Engineer: How does a nanobody grip strands and loops where acidic and polar side chains mingle with hydrophobic ones? The target is a Flavobacteriaceae lipoprotein, and both chains are numbered sequentially.

Target: MNYIKIFAISILLFSCSENKNTTTDLEKIGLTGQVKSLKFEHTKNEKEDENSFYIDNEFYFNENGMISEQNQYSSEGLLHFHSFNYDEKNLLISKTYFNGSREFVSKSKIENVLNKKRKLIMQSEYRALGNSLTDSINLKYSVFPYQITEFLYDSNWNLIKFNVYDRFSSNIKDVTELNNGKIVKNSIVVIEDGEIFSESIYDCVKYDSKKNCIRYKATGIDSTESFINARIEYYK

Starting nanobody: QVQLQESGGGLVQAGGSLRLSCVASGRLSSDTIMVWFRQAPGKERKFVAAILGSDPGYAESVKGRFTISRDNAKNTVHLQMNSLKPEDTAVYYCHSYDRNSGFTYWGKGTQVTVSS

Modelled complex:
Amino acid sequence: MNYIKIFAISILLFSCSENKNTTTDLEKIGLTGQVKSLKFEHTKNEKEDENSFYIDNEFYFNENGMISEQNQYSSEGLLHFHSFNYDEKNLLISKTYFNGSREFVSKSKIENVLNKKRKLIMQSEYRALGNSLTDSINLKYSVFPYQITEFLYDSNWNLIKFNVYDRFSSNIKDVTELNNGKIVKNSIVVIEDGEIFSESIYDCVKYDSKKNCIRYKATGIDSTESFINARIEYYK
Amino acid sequence: QVQLQESGGGLVQAGGSLRLSCVASGRLSSDTIMVWFRQAPGKERKFVAAILGSDPGYAESVKGRFTISRDNAKNTVHLQMNSLKPEDTAVYYCHSYDRNSGFTYWGKGTQVTVSS
Repeated sequence: MNYIKIFAISILLFSCSENKNTTTDLEKIGLTGQVKSLKFEHTKNEKEDENSFYIDNEFYFNENGMISEQNQYSSEGLLHFHSFNYDEKNLLISKTYFNGSREFVSKSKIENVLNKKRKLIMQSEYRALGNSLTDSINLKYSVFPYQITEFLYDSNWNLIKFNVYDRFSSNIKDVTELNNGKIVKNSIVVIEDGEIFSESIYDCVKYDSKKNCIRYKATGIDSTESFINARIEYYK
Repeated sequence: QVQLQESGGGLVQAGGSLRLSCVASGRLSSDTIMVWFRQAPGKERKFVAAILGSDPGYAESVKGRFTISRDNAKNTVHLQMNSLKPEDTAVYYCHSYDRNSGFTYWGKGTQVTVSS
């Protein structure tokens, strides 16, 4: 009994490790450590003045380093809340959308494409059809993706760029560039001619003890500067 | 829960000008891209211009002739159309896209007709 169980367990562990997603959401946004939450606050000046900040986004992470919840705010409070659902291989398979009163609004399903190294190379998001929202069990989804995200890696398999295409703005590409695992630039590009019409370059101006950036300077396409605070909470 | 309402369309001679407006009712995030599309009869909907914050972008066919702008105090986006051509004839749609949530909204459209 013990000999056979030990042998079978070793084989199962080897096979399971080959099927796991190797990319976490923490890695995609350049965070290290056991991050529990990340809150972005915007400011118009370099000083840490609490009266000049406003919260725009909050992210919560599960213990696997994947986003479990996202809250989006305006100055008047919560606009939207998203929950994120994963399969046993740690791949995103759906998102559920709630309004500012945390009432159900919609759901999306996610299709993932991985390369031979188990790195995520594409996500396609399909939105539930409005006429199926009254039956949360038997949802019907659009035939074409609402949004496509593609991921690009260097020769060492580090994420260096991801692009988001909005189906309704098909001539617009949202480009995020990373250097050494850190987000350094976001650009909004007209696909037709490659013109960048909006851009933010990010420089870290303050780090916490875990080497995560907690204050960014964002420089816009017109050289306008703004500041972003990142409030990071860790698991204990 | 956002409604978009276009106005300012009409009939104009070639070489003339029109100013379109799009008023949003409801709350938009700072990560919302406001977009103008146009659709000629029997044609697919085409991108015209977009704005994120104060940063405008344009389709090649309208560069130098059209100007998009945003009035955050009035929650309004404008499209100033100068040197109009007959091929600019279309229904013009206002569209919003929230980069974080993926929520989108469409206006009803406004007709622009450019006579030769």

Analyst: It has to cover the hydrophobic surfaces while finding partners for the polar groups. Every structure and binding change here is computed, not measured. Each variant is compared with the reference, the best design so far.

Engineer: Take Tyr58Arg, Tyr97Gly and Thr104Asp. Binder Tyr97 hydrogen-bonds to target Gln147 and rests on Asp166, while the other two graze target Val190 and Phe168. Keep, cut or indifferent?

Analyst: Cut; predicted binding worsens greatly, with no reliable pose. Losing the tyrosine's ring and hydroxyl may matter, but the mutations cannot be separated.

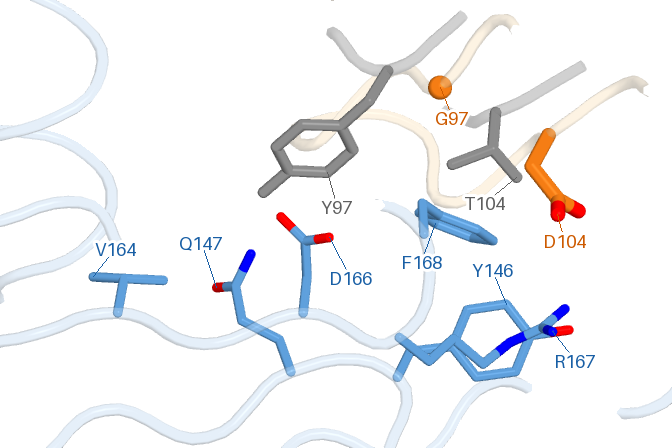
Tyr97Gly and Thr104Asp near target Gln147, Asp166 and Phe168, with old side chains gray, new ones orange and target residues blue. Dashes in these pictures mark polar contacts in a single prediction; some don't hold up in repeat predictions, and the text doesn't count them.

Engineer: Gly57 in CDR2 just brushes target Phe197. Does Gly57Glu reduce the hold?

Analyst: Yes, the predicted hold falls sharply, and the binder finds no convincing placement. A carboxylate may be unwelcome near target Phe197 and Glu195, or the loop may need glycine's flexibility.

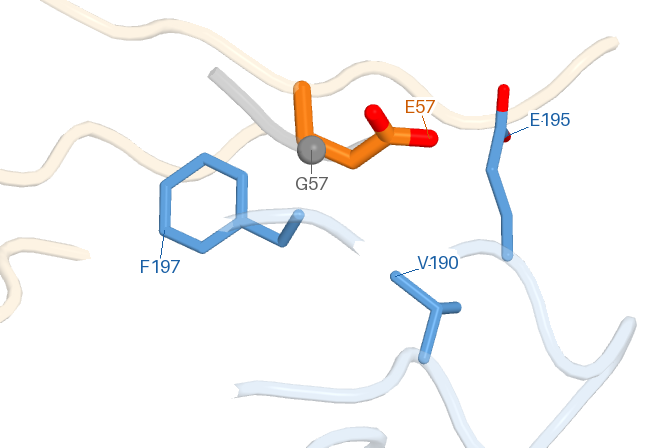
Gly57Glu beside target Val190, Glu195 and Phe197.

Engineer: Next come Arg27Thr, Ser101Arg and Phe103Met. Arg27 bonds to target Ser74 and Glu76, Ser101 skims His80 and its neighbours, and Phe103 lies against target His80, Tyr97 and Val105. Where does this variant land?

Analyst: Far below the reference in the predictions, without a dependable pose. Arginine could crowd the space serine occupies, and methionine lacks phenylalanine's flat ring.

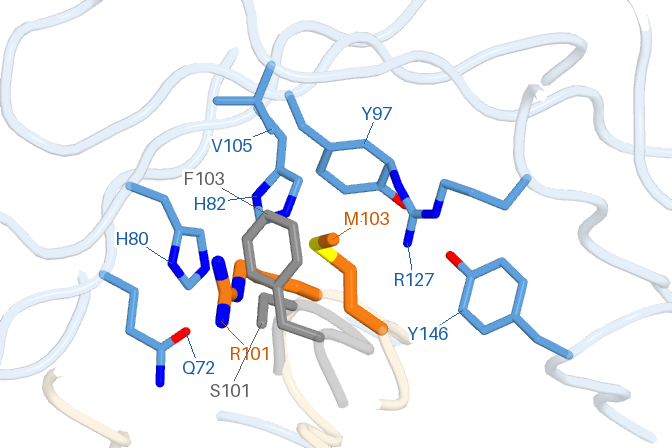
Ser101Arg and Phe103Met near target His80, Tyr97, Val105 and Arg127.

Engineer: Pro56 in CDR2 has only glancing contact with target Phe197. Is Pro56Val beneficial?

Analyst: No, it is computed to be inconsequential, so proline stays. Valine makes the same light contact, suggesting the ring is dispensable.

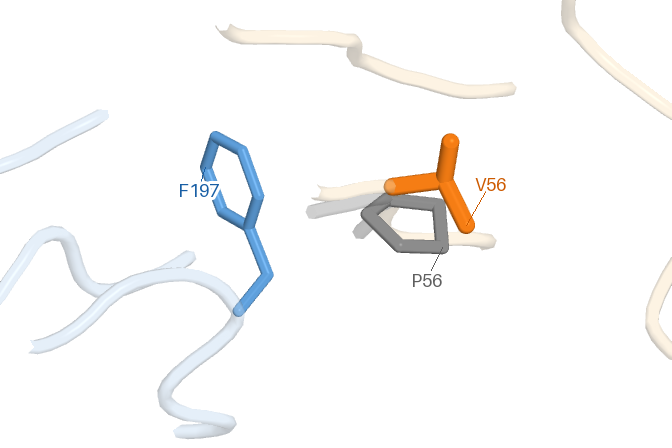
Pro56Val beside target Phe197.

Engineer: Now Arg27Thr alone. This CDR1 arginine forms a salt bridge with target Glu76, hydrogen-bonds to Ser74 and leans on Leu79. Stronger or weaker?

Analyst: Neither; predicted binding is about equal, and arginine stays. Threonine hydrogen-bonds to target Glu76 and still covers Leu79, which may compensate. The earlier collapse therefore probably involved Ser101Arg or Phe103Met.

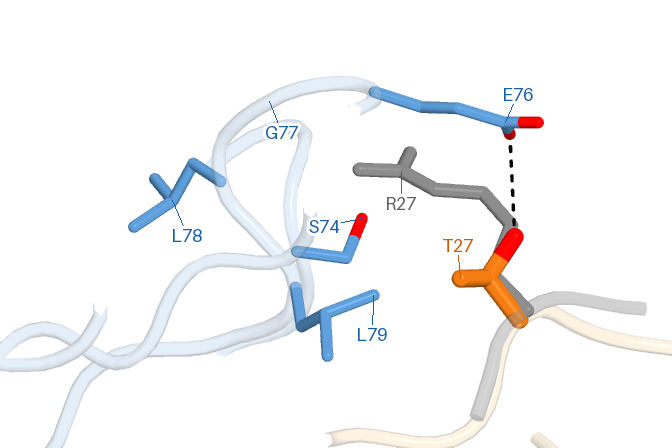
Arg27Thr near target Ser74, Glu76 and Leu79.

Engineer: Could Ile33Leu, Leu52Pro and Asp55Glu tighten the hold? Ile33 grazes target Ile188, Leu52 presses against it, and Asp55 hydrogen-bonds to target Ser198.

Analyst: No, the modelled hold is far looser, and no pose is trustworthy. Proline might distort CDR2 and give up hydrophobic contact, though the other mutations could contribute.

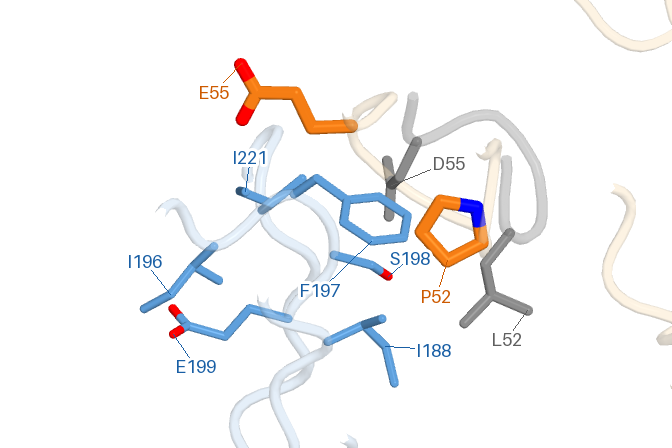
Asp55Glu and Leu52Pro, overlaid on the earlier design's pose, near target Ile188, Phe197 and Ser198.

Engineer: Asp31 in CDR1 sits close to another negative charge, target Asp56. What is your call on Asp31Asn?

Analyst: Keep; predicted binding improves, and this becomes the reference. Asparagine lightly touches target Asn57 and Gln72. It has aspartate's shape without the charge, so relief of repulsion is the likely reason. The gain comes despite binder Arg27 losing its salt bridge in this model.

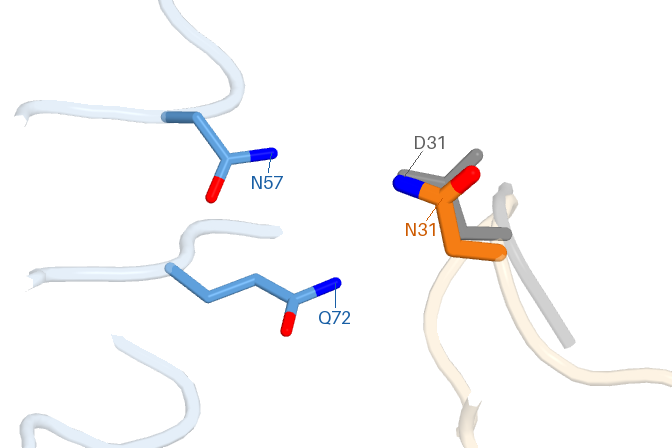
Asp31Asn beside target Asn57 and Gln72.

Engineer: Do Leu28Asp, Gly102Lys and Thr104Ser reduce the hold? Leu28 brushes target Leu79, Gly102 skims Arg127 and Gln147, and Thr104 skims Arg127 and Asp166.

Analyst: Yes, the expected hold is much reduced, with no settled pose. Lysine would bring bulk and positive charge toward target Arg127, while aspartate would put charge beside Leu79. Either could be costly.

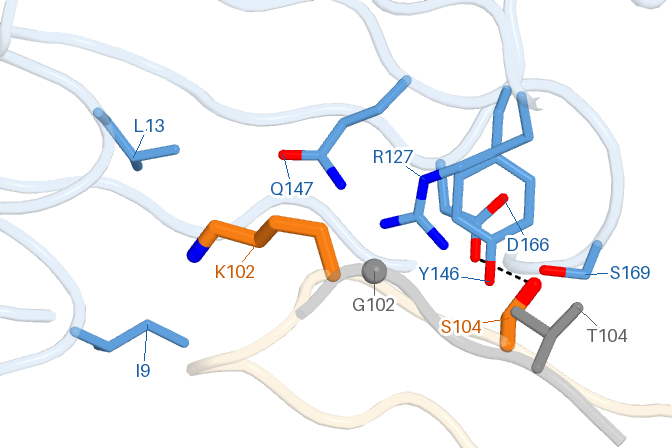
Gly102Lys and Thr104Ser near target Arg127, Gln147 and Asp166.

Engineer: Consider Gly53Tyr, Asn100Ser and Thr104Ser. Gly53 has no consistent partner, Asn100 touches and hydrogen-bonds to target Gln72, and Thr104 remains peripheral. Where does this land?

Analyst: Above the reference in predicted binding, so all three carry forward. Binder Tyr53 lies against target Tyr3 and Lys5 and bonds to the Ile6 backbone. Ser100 preserves the bond to target Gln72, and Ser104 makes only faint contact. The added aromatic surface may help, but the target's N-terminal stretch could be mobile, and no mutation is isolated.

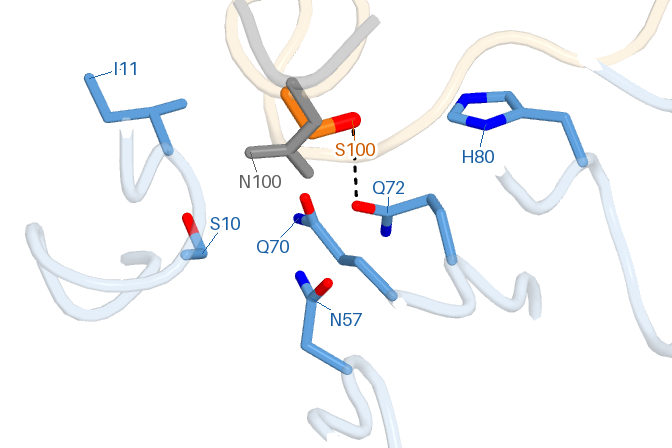
Asn100Ser near target Gln70, Gln72 and His80.

Engineer: Are Tyr58His, Gly102Asp and Phe103Ser beneficial? Tyr58 grazes target Glu195, Gly102 lies near Arg127 and Gln147, and Phe103 sits against target Tyr97 and Arg127.

Analyst: No, they are predicted to be strongly detrimental. His58 remains marginal. Asp102 reaches target Tyr97, Tyr146 and Arg127 but approaches the like-charged Glu125. Ser103 makes little contact, and binder Asp98 loses its hydrogen bond to target His80. Lost aromatic packing and charge repulsion plausibly outweigh the new contacts.

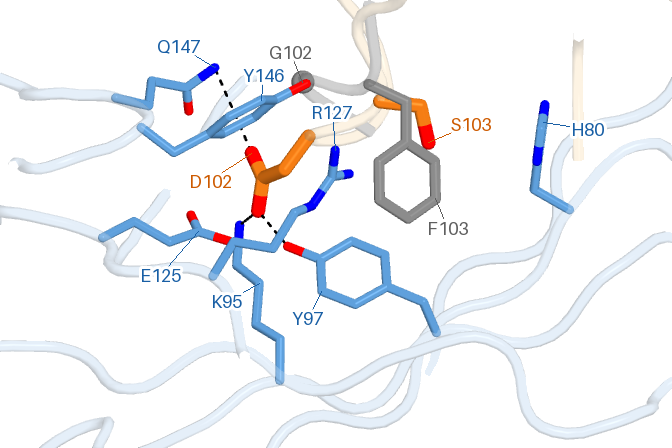
Gly102Asp and Phe103Ser near target Tyr97, Glu125, Arg127 and Tyr146.

Engineer: Next are Leu52Ile, Pro56Ala and His95Ser. Leu52 contacts target Ile188 and Ser198, Pro56 brushes Phe197, and His95 in CDR3 rests on target Ser169 and Ser170. Stronger or weaker?

Analyst: Stronger, as modelled, making this the new reference. Ile52 keeps target Ile188, Ala56 still brushes Phe197, and Ser95 has no regular partner. The gains appear elsewhere: binder Ser30 bonds to target Asp56, binder Phe37 meets target Ser169, and binder Asp55 meets target Phe197. Smaller side chains may let the nanobody seat better.

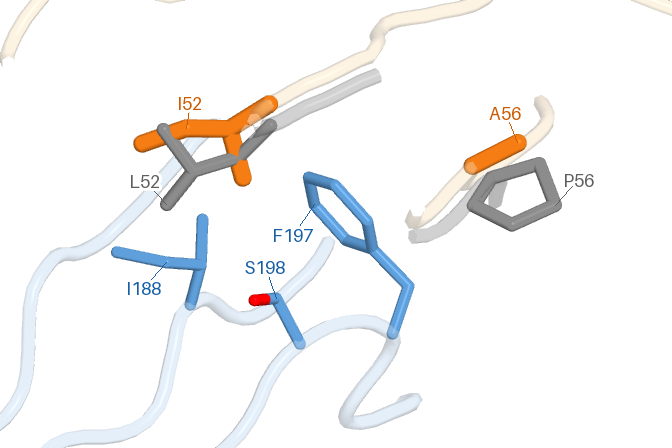
Leu52Ile and Pro56Ala near target Ile188, Phe197 and Ser198.

Engineer: Could Arg27Thr, Ser29Asn and Ala50Tyr give a tighter hold? Arg27 again pairs with target Glu76, Ser29 touches Gln72, and Ala50 sits against Phe197.

Analyst: No, a far looser one is predicted, without a credible pose. Arg27Thr was neutral alone in an earlier design, so suspicion falls on the others. Tyrosine may be too large where alanine already meets the target.

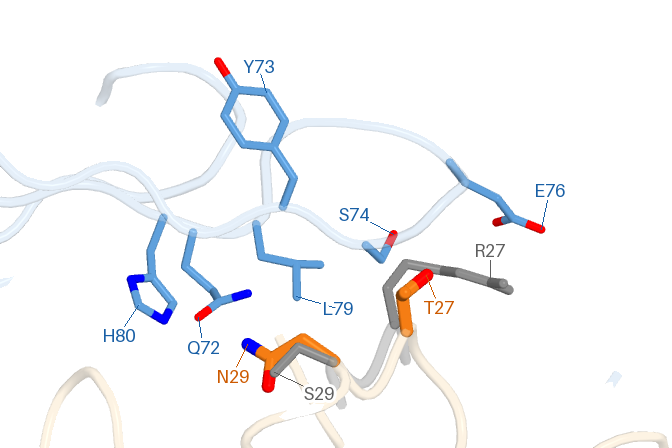
Arg27Thr and Ser29Asn, overlaid on the earlier design's pose, near target Gln72, Glu76 and Leu79.

Engineer: Arg99 in CDR3 forms a salt bridge with target Asp174, hydrogen-bonds to Asn186 and lies along Ile188. Keep or cut Arg99Lys?

Analyst: Cut; computed binding worsens. Lysine retains all those contacts, so they do not explain the drop. Elsewhere, binder Trp106 gains target Ser169, but binder Glu60 loses its backbone bond to target Glu192, and Ser101 leaves target Tyr97. Arginine's broad guanidinium group may position the binder better.

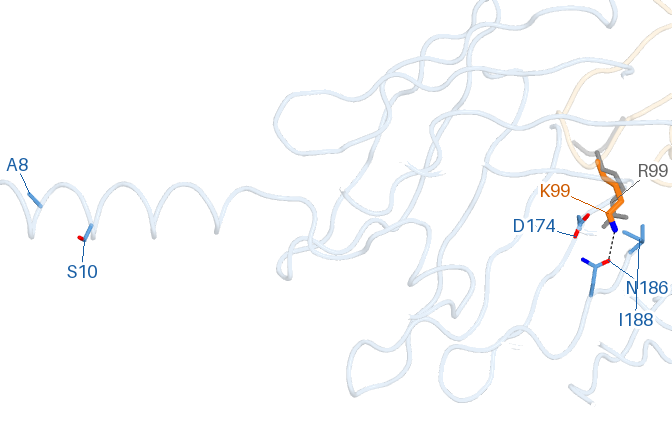
Arg99Lys beside target Asp174, Asn186 and Ile188.

Engineer: Do Arg27Ala, Ile52Val and Gly57Tyr reduce the hold? Arg27 engages target Glu76 and Leu79, Ile52 covers Ile188, and Gly57 skims Val190 and Phe197.

Analyst: Yes, the predicted hold drops steeply. Ala27 only touches target Glu76. Val52 contacts target Ile188 and Phe197, and Tyr57 covers Val190 and Phe197 while bonding to Asp193. Despite further new contacts, binder Ser30, Phe37 and Phe47 lose target Asp56, Ser169 and Asn171, respectively. Bulk at 57 may shift the binder, which would also fit the Gly57Glu result.

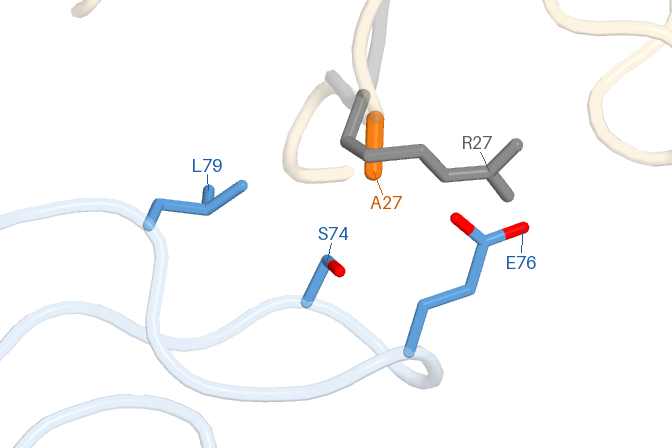
Arg27Ala near target Ser74, Glu76 and Leu79.

Engineer: Where does the variant with Asn31Asp, Tyr53Asp and Tyr97Arg land? Asn31 now hydrogen-bonds to target Gln72, Tyr53 only grazes Ser198, and binder Tyr97 bonds to target Gln147.

Analyst: Below the reference in the predictions. Arg97 keeps that bond and adds a salt bridge with target Asp166, but neither aspartate finds a stable partner, and binder Ser101 leaves target Tyr97. Restoring the charge at 31 probably contributes, since removing it helped on its own.

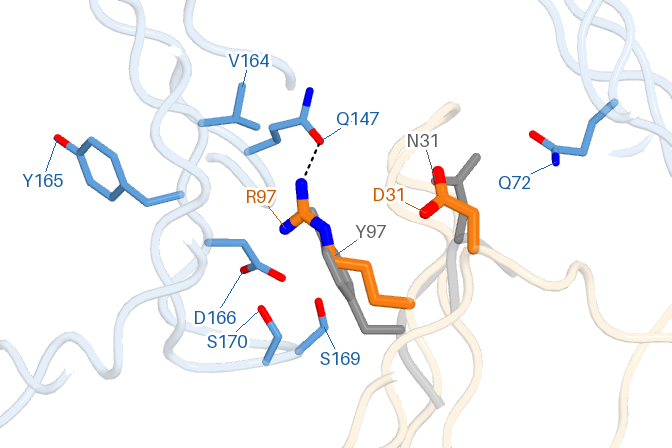
Tyr97Arg and Asn31Asp near target Gln72, Gln147 and Asp166.

Engineer: Can Tyr53Asp, Ala59Leu and Ser101Arg be considered beneficial? Tyr53 and Ala59 brush target Ser198 and Glu192, while Ser101 nestles against target His80 and Tyr97.

Analyst: No, they are modelled as highly detrimental, with no reliable placement. Both variants containing Ser101Arg lose their pose, which suggests crowding, although it never appears alone.

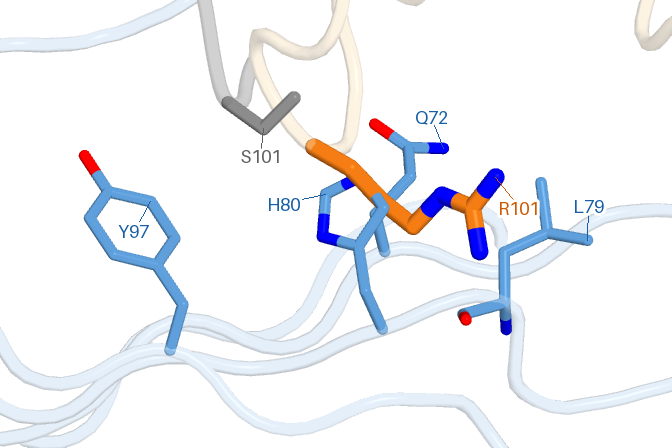
Ser101Arg, overlaid on the earlier design's pose, near target Gln72, His80 and Tyr97.

Engineer: Which design is best overall?

Analyst: The one combining Asp31Asn, Leu52Ile, Gly53Tyr, Pro56Ala, His95Ser, Asn100Ser and Thr104Ser. It is predicted to bind far better than the start, with a confidently modelled interface.

Final nanobody: QVQLQESGGGLVQAGGSLRLSCVASGRLSSNTIMVWFRQAPGKERKFVAAIIYSDAGYAESVKGRFTISRDNAKNTVHLQMNSLKPEDTAVYYCSSYDRSSGFSYWGKGTQVTVSS

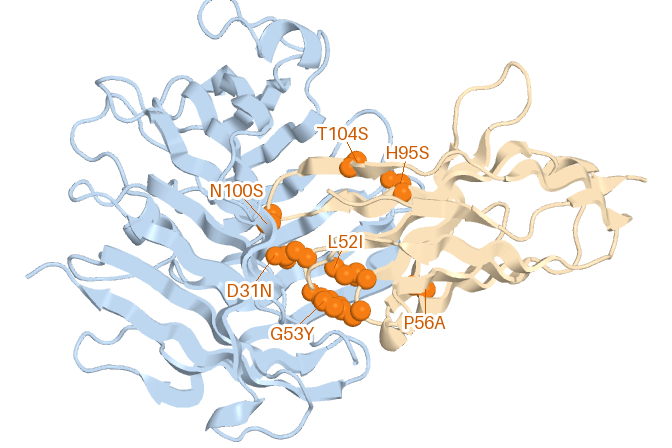
The final complex, with the target pale blue, the binder pale orange and side chains that differ from the start as orange spheres.

Engineer: What does this target want from a binder?

Analyst: In CDR3, the predictions favor Arg99 facing target Asp174 and Asn186, and aromatic Phe103 against target Tyr97, Val105 and Arg127. Binder Tyr97 bonds to target Gln147, while Asp98 and the small Ser100 and Ser101 serve the area around target Gln72 and His80.

In CDR1, they favor neutral, polar Asn31 near target Asp56, with arginine or threonine at 27. Compact hydrophobic Ala50 and Ile52 cover target Phe197 and Ile188. The framework contributes too, with Phe47 on target Ile172 and Val190, and Lys63 pairing with target Asp193 and Glu195.

On single-mutation evidence, the predictions argue against aspartate at binder position 31, glutamate at 57 and lysine at 99. More tentatively, they disfavor bulk at 50, 57 and 101, charge at 102, and losing the ring at 103.